Substitutions in a nanobody against a Sel1 repeat family protein

The target is a Sel1 repeat family protein from Stappiaceae.

Target sequence: MTVLQFDGVIHRHVKQNACEVESLLRRGLDAASGKAGACDLIEAHKWFNLAAMRGSTQAVRYRREVSQEMSNTEIAEAQRAARDWLSVH

Starting nanobody, numbered sequentially along the chain: EVQLVESGGGLVQPGGSLTLSCAASGSTFSIQMMAWYRQAPGKKRELVAGILRKGMALYMDSVKGRFTISRDNAKNSVYLQMNSLRAEDTAVYYCAAHLKIGGEYLRYWGQGTLVTVSS

Predicted complex (target, then binder):
């Protein structure tokens, strides 16, 4: 019911989610590309997973692609890191 | 322990195309990603494109859709196809290899190849 009553609030929530998704995607791409000097696929997978959870179809594709470069142990570690991040944020 | 040899730079008109090549030799089994960086005069060296061992390709936003990175595993080589070149693409392009050895990240560089986009 509140959705119809707060059009401006709904617009701000949609924009805030889009900004947060873009930030998470950027963090993932920076980690995977080694922009800071380290190619860290576990960190990249974590950020792509968090962006995918917020509805990013682009992050779903990046998560799948980076997973193909990772071992199952590395993927499990990245999944734990994402859960740990959510538990305190 | 990784040697990188670039080629393919040159002078090209705006809208033109070039292909850069980079051949890797030495201890190539530890390479996680092959990449192209570029450095324009007075600017910091920036990542242009990277390709991971199994083919995941990554691009900076300004080159997406115009540049294509690819690899030939048999030749231990990576290529950058540059289409629709613009004046702002003028830079020295460096091949880089990103390695992870014993938990440490290392990066090796080629000597660079100059790309000039000018009328």
């Amino acid at each position: 019911m509140t959705v119809l009553q707060f059009d401006g609030v709904i617009h701000r929530h949609v924009k805030q989610n889009a900004c947060e998704v873009e930030s998470l995607l950027r963090r993932g791409l920076d980690a995977a590309s080694g922009k800071a000097g380290a190619c860290d696929l576990i960190e990249a997978h974590k950020w792509f997973n968090l962006a995918a959870m917020r509805g990013s179809t682009q992050a779903v594709r990046y998560r799948r692609e980076v997973s193909q470069e990772m071992s199952n142990t590395e993927i499990a570690e990245a999944q734990r890191a994402a859960r740990d991040w959510l538990s305190v944020h | 322990e990784v040697q990188l040899v670039e080629s393919g730079g040159g002078l090209v008109q705006p809208g033109g195309s070039l292909t850069l090549s980079c051949a890797a030799s030495g201890s190539t089994f530890s390479i996680q990603m092959m990449a192209w960086y570029r450095q324009a005069p007075g600017k910091k060296r920036e990542l242009v494109a990277g390709i991971l061992r199994k083919g995941m390709a990554l691009y900076m936003d300004s080159v997406k859709g115009r540049f294509t990175i690819s690899r030939d595993n048999a030749k231990n080589s990576v290529y950058l196809q540059m289409n629709s070149l613009r004046a702002e693409d003028t830079a020295v392009y460096y091949c880089a290899a990103h390695l992870k050895i014993g938990g440490e990240y290392l990066r090796y560089w080629g000597q660079g190849t100059l790309v000039t986009v000018s009328s």

All structures and binding outcomes here are computed predictions, not measurements.

1. Problem: Binder K54, in CDR2, lies against target E69 and hydrogen-bonds to it through its own backbone. Binder Y105, in CDR3, rests on target A38 and C39. Suppose K54->H/Y105->R is introduced. What happens to binding? Solution: It probably weakens, and the starting design remains the baseline. No reliable complex emerges. Losing the aromatic ring over two small nonpolar residues may matter, but either substitution could be responsible.

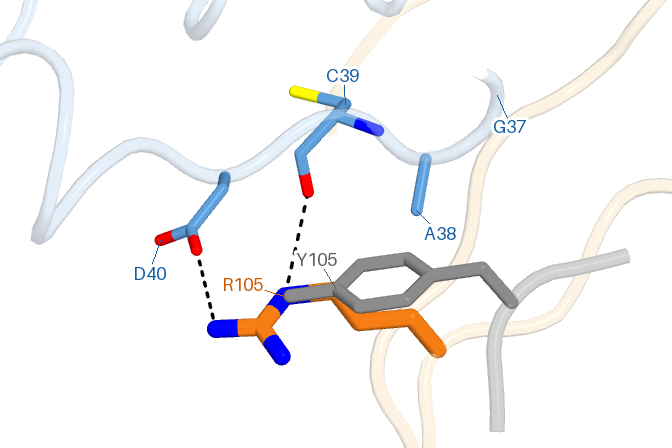
Y105->R beside target G37, A38, C39 and D40, with the old side chain gray, the new one orange and the target blue. Each close-up shows one of several predicted models, with close polar atoms joined by dashes; only those that persist from model to model count as bonds in the text.

2. Problem: Binder Q32, in CDR1, grazes target C39, while binder L58, in CDR2, covers A32 and S33 on a target helix. If you try Q32->M/L58->A, what do you anticipate? Solution: A large predicted decline, so the baseline stands. The variant cannot be placed with confidence. Alanine plausibly leaves the helix uncovered, although methionine may share the blame.

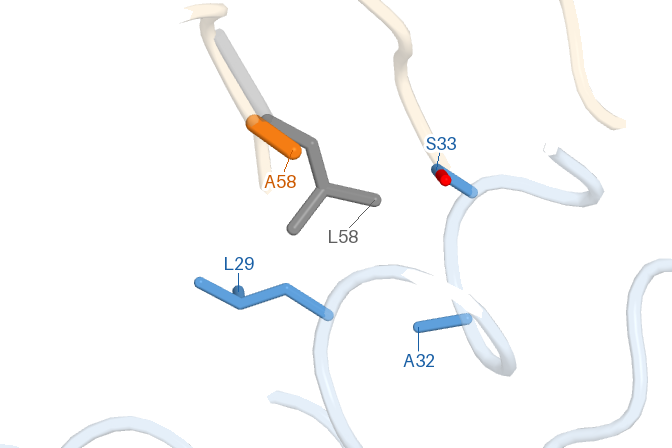
L58->A laid onto the earlier design's pose, near target L29, A32 and S33.

3. Problem: Binder M33, in CDR1, touches target S33, and binder K100, in CDR3, has no steady partner. Is binding diminished in the M33->L/K100->R variant? Solution: No, it is predicted to be greatly enhanced, and this becomes the baseline. L33 meets target S33 and C39, and R100 forms a salt bridge with target E74. Binder Y37, L47 and H98 gain contacts along the target's G34 to C39 loop, while binder R53 and G55 lose backbone hydrogen bonds to target E69. Both snugger packing and charge pairing may contribute.

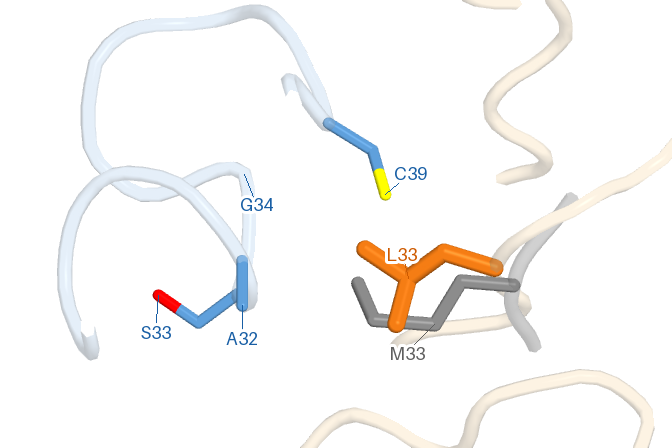
M33->L among target A32, S33, G34 and C39.

4. Problem: Binder Q32 brushes target C39, L41 and E69. Binder Y105 now covers target A38, C39 and D40, hydrogen-bonding to the last. Should Q32->R/Y105->N be considered a downgrade? Solution: No, it is a predicted upgrade, and both substitutions carry forward. R32 lies against target L41, bonds to the backbone of target E69 and pairs with target E74. N105 makes only glancing contact, while binder R53 regains its bond and binder R107 bonds to the backbone of target G37. Arginine's reach into an acidic patch seems the likelier cause, though it is not tested alone.

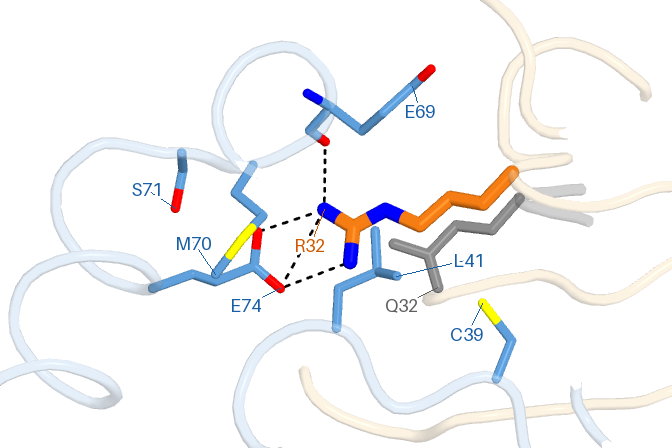
Q32->R with target residues including L41, E69 and E74.

5. Problem: Binder L33 sits against target S33 and C39, and binder K54 still packs and bonds with target E69. Rate L33->F/K54->Y: helps, hurts, or neutral? Solution: It hurts badly in the prediction, and neither substitution is kept. Both new residues retain the old contacts, and Y54 adds target Q68, but binder L47 loses target K35 and binder M56 loses target V66. Despite gains in CDR3, the bulky rings may unsettle the surrounding fit.

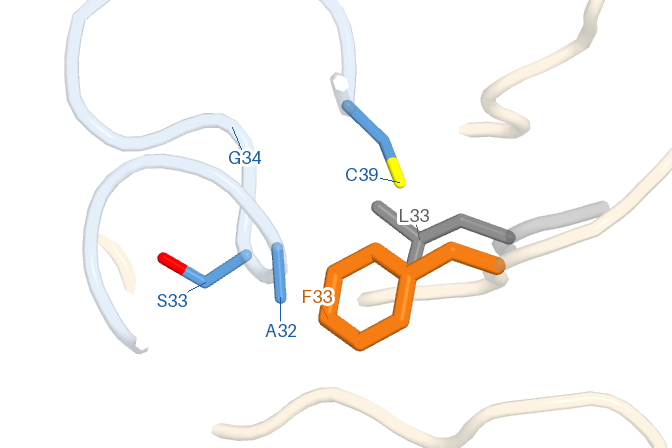
L33->F beside target A32, S33, G34 and C39.

6. Problem: Binder R32 engages target L41, E69 and E74, and binder L33 meets target S33 and C39. If we make R32->Y/L33->I, do we lose affinity? Solution: Yes, predicted affinity falls sharply, and the baseline stays. No dependable binding arrangement appears. Tyrosine cannot replace a salt bridge, and isoleucine, which branches nearer the backbone than leucine, may also fit poorly.

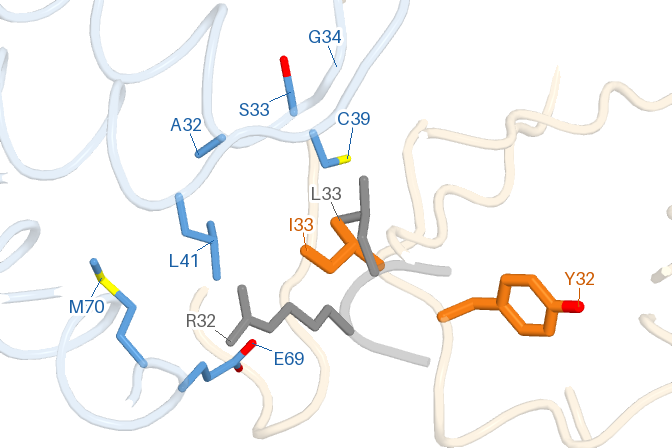
R32->Y/L33->I with target residues including S33, C39, L41 and E69.

7. Problem: Binder R53 and K54, in CDR2, both hydrogen-bond to target E69 through their backbones, and K54 also leans on it. Suppose R53->S/K54->L is introduced. What happens to binding? Solution: It likely weakens, leaving the baseline unchanged. Both backbone bonds survive, S53 adds a bond to target E69, and L54 touches target Q68 and E69. These contacts do not explain the decline; removing positive charge near an acidic surface might.

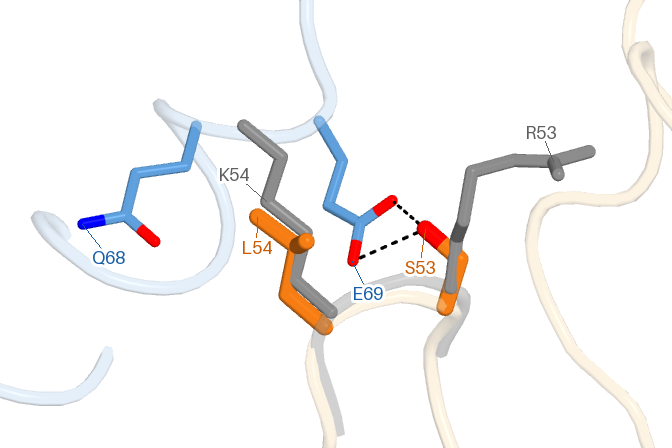
R53->S/K54->L next to target Q68 and E69.

8. Problem: Binder F29, in CDR1, makes no lasting target contact, whereas binder L33 touches target S33 and C39. What do you anticipate from F29->S/L33->V? Solution: A decline in predicted binding, so the variant is set aside. S29 also lacks a partner, and V33 keeps target C39 but loses target S33. Valine is probably too short to span both, though an indirect effect of S29 on loop shape is possible.

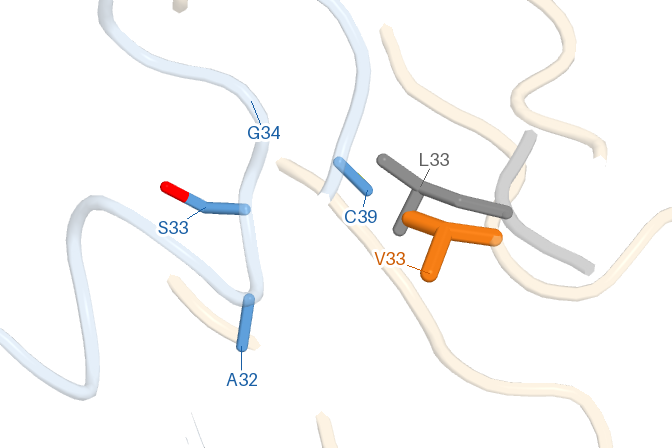
L33->V near target A32, S33, G34 and C39.

9. Problem: Binder L33 spans target S33 and C39, and binder R100 pairs with target E74. Is binding diminished by L33->T/R100->N? Solution: Yes, modelled binding is greatly diminished, and the baseline holds. T33 keeps both contacts and bonds to the backbone of target A32, but N100 finds no stable partner and binder L47 loses target S33. The missing salt bridge and the smaller, more polar residue at binder position 33 may both be costly.

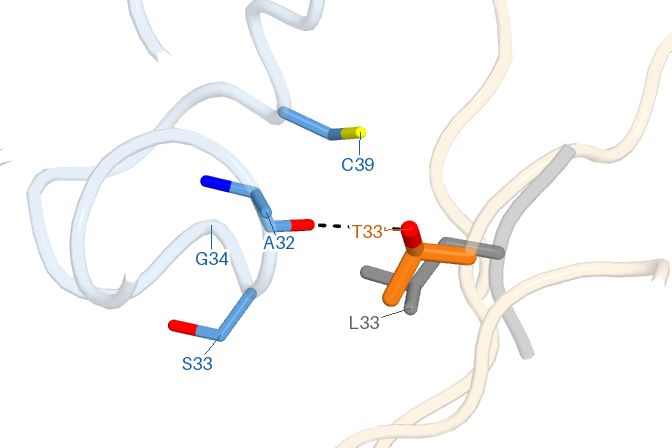
L33->T alongside target A32, S33, G34 and C39.

10. Problem: Binder F29 has no regular target partner, and binder R100 bridges to target E74. Is F29->S/R100->K a downgrade from the baseline? Solution: No, it is predicted to be a lateral move and is not adopted. S29 stays unengaged, while K100 preserves the salt bridge. Either positive side chain apparently serves in this background. The tolerance of S29 also points to valine as the problem in round 8.

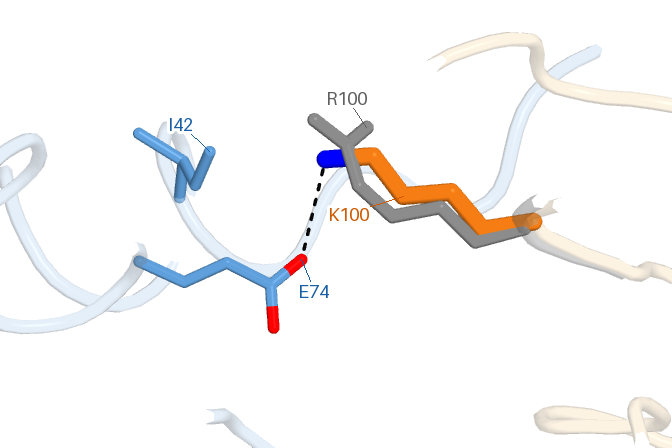
R100->K near target I42 and E74.

11. Problem: Binder L33 rests on target S33 and C39, and the backbone of binder R53 bonds to target E69. Rate L33->I/R53->E: helps, hurts, or neutral? Solution: It is expected to hurt severely, so the baseline remains. The placement is too uncertain to read contacts. Glutamate may repel target E69, but isoleucine also appears in the steep decline of round 6, so neither can be singled out.

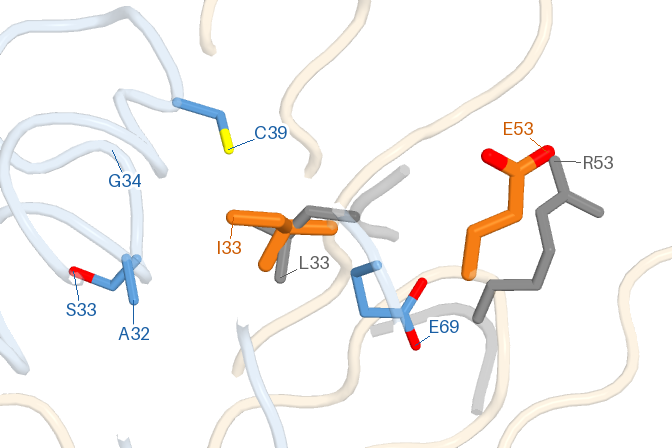
L33->I/R53->E with target residues including S33, C39 and E69.

12. Problem: Binder R53 uses its backbone to bond with target E69, and binder L58 covers target A32 and S33. If we make R53->K/L58->F, do we lose affinity? Solution: No, predicted affinity rises, giving a new baseline. K53 keeps the charge and the bond, F58 extends the packing to target L29, and binder K54 gains packing and a hydrogen bond with target Q68. The broader ring plausibly covers the helix better, although lysine may contribute too.

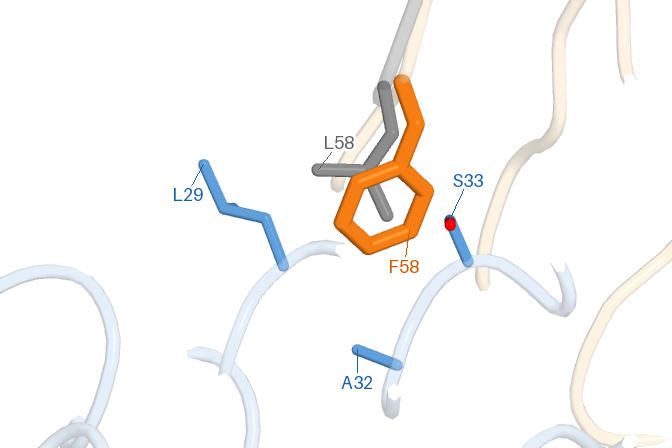
L58->F against target L29, A32 and S33.

13. Problem: Binder K54 packs and hydrogen-bonds with target Q68 and E69, while binder R100 pairs with target E74. Suppose K54->A/R100->D is introduced. What happens to binding? Solution: It probably weakens, and both substitutions are dropped. A54 only skims its former partners, and D100 puts a negative charge close to target E74. Lost packing and repulsion are both reasonable explanations.

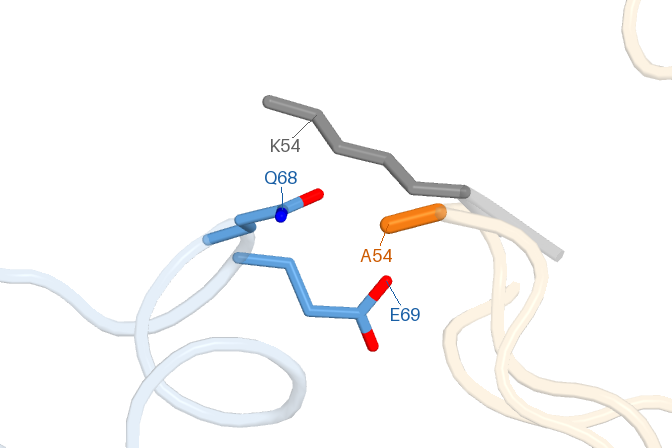
K54->A beside target Q68 and E69.

14. Problem: Binder R32 contacts target L41, E69 and E74, and binder G55, in CDR2, just reaches target E69. If you try R32->S/G55->L, what do you anticipate? Solution: A steep decline in computed binding, so the baseline is retained. No convincing complex results. Serine lacks arginine's reach and charge, and leucine may strain a turn that relies on glycine's flexibility.

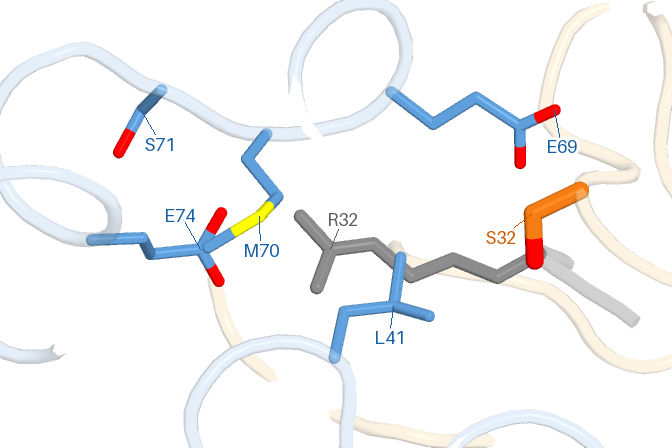
R32->S with target L41, E69, M70, S71 and E74.

15. Problem: Binder R100 forms a salt bridge with target E74, and binder N105 lightly brushes target A38, C39 and D40. Is binding diminished in the R100->K/N105->L variant? Solution: No, it is predicted to be about the same, and the baseline stays. K100 keeps the bridge and lies against target E74, while L105 rests on target D40. Charge again seems sufficient at binder position 100, and the extra packing brings no evident benefit.

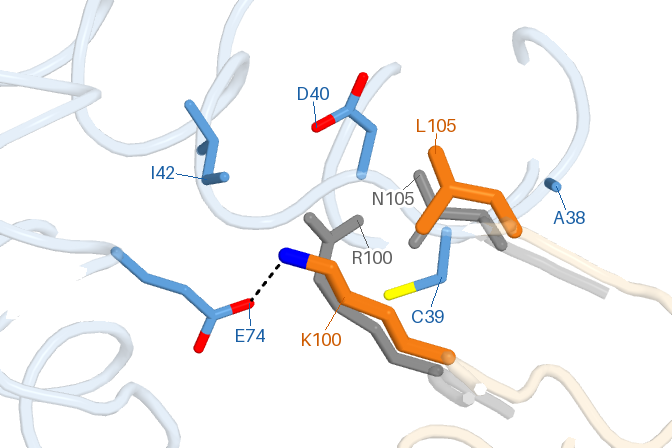
R100->K/N105->L with target A38, C39, D40, I42 and E74.

16. Problem: Binder R32 holds target L41, E69 and E74, and binder M56, in CDR2, lies along target helix residues Y62, E65 and V66. Should R32->W/M56->N be considered a downgrade? Solution: Yes, a large predicted downgrade, and it is not kept. The binder shifts on the target. W32 touches target A32, L41 and E69 without the salt bridge, while N56 hydrogen-bonds to target R61 and E65 but leaves V66. Binder L33, Y37 and L47 lose their contacts with the target loop. The new interactions apparently cannot replace the lost charge and nonpolar fit.

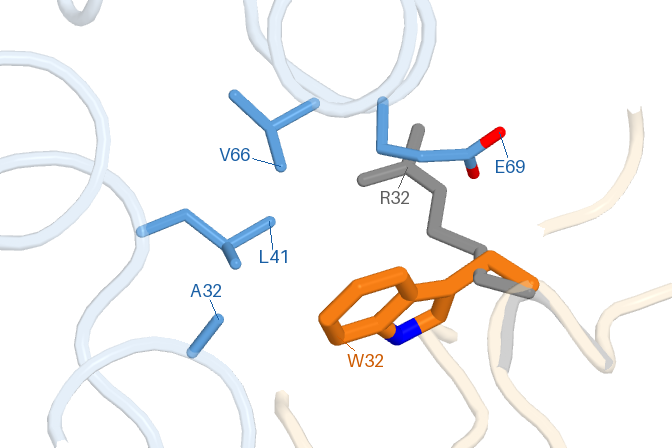
R32->W, with the old binder laid onto the new pose, near target A32, L41, V66 and E69.

The best design comes from round 12 and is predicted to bind far better than the start. It carries Q32->R/M33->L/R53->K/L58->F/K100->R/Y105->N.

Final sequence: EVQLVESGGGLVQPGGSLTLSCAASGSTFSIRLMAWYRQAPGKKRELVAGILKKGMAFYMDSVKGRFTISRDNAKNSVYLQMNSLRAEDTAVYYCAAHLRIGGENLRYWGQGTLVTVSS

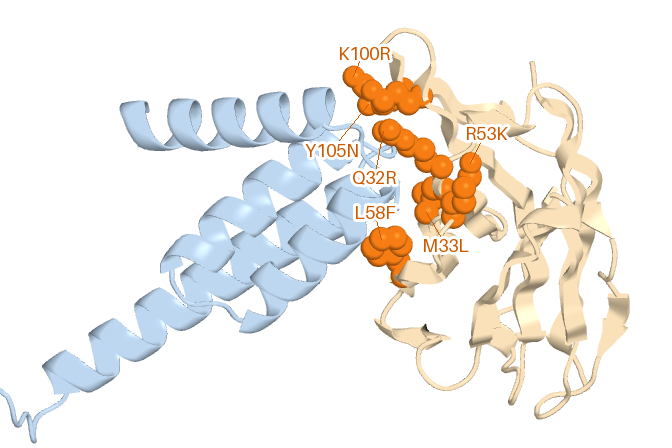
The final complex, with the target pale blue, the binder pale orange and side chains that differ from the start as orange spheres.

The predictions favor positive charge facing target E69 and E74: arginine at binder position 32, arginine or lysine at 100, and probably basic residues at 53 and 54, whose backbones bond to target E69. They also favor well-fitted nonpolar side chains, with binder L33 on target S33 and C39, binder L52 on target L41 and E69, binder M56 along the target's Y62 to V66 stretch, and binder F58 over target L29, A32 and S33. Binder Y37, L47, H98 and R107 hold the target's G34 to C39 loop, while binder positions 29 and 105 appear more forgiving.

Because the substitutions come in pairs, these individual preferences are inferences. With that caution, the predictions argue against removing or reversing the binder's positive charges near the acidic patch, replacing its L33 with a bulkier, shorter or beta-branched residue, and trading its nonpolar side chains at 56 and 58 for small or polar ones.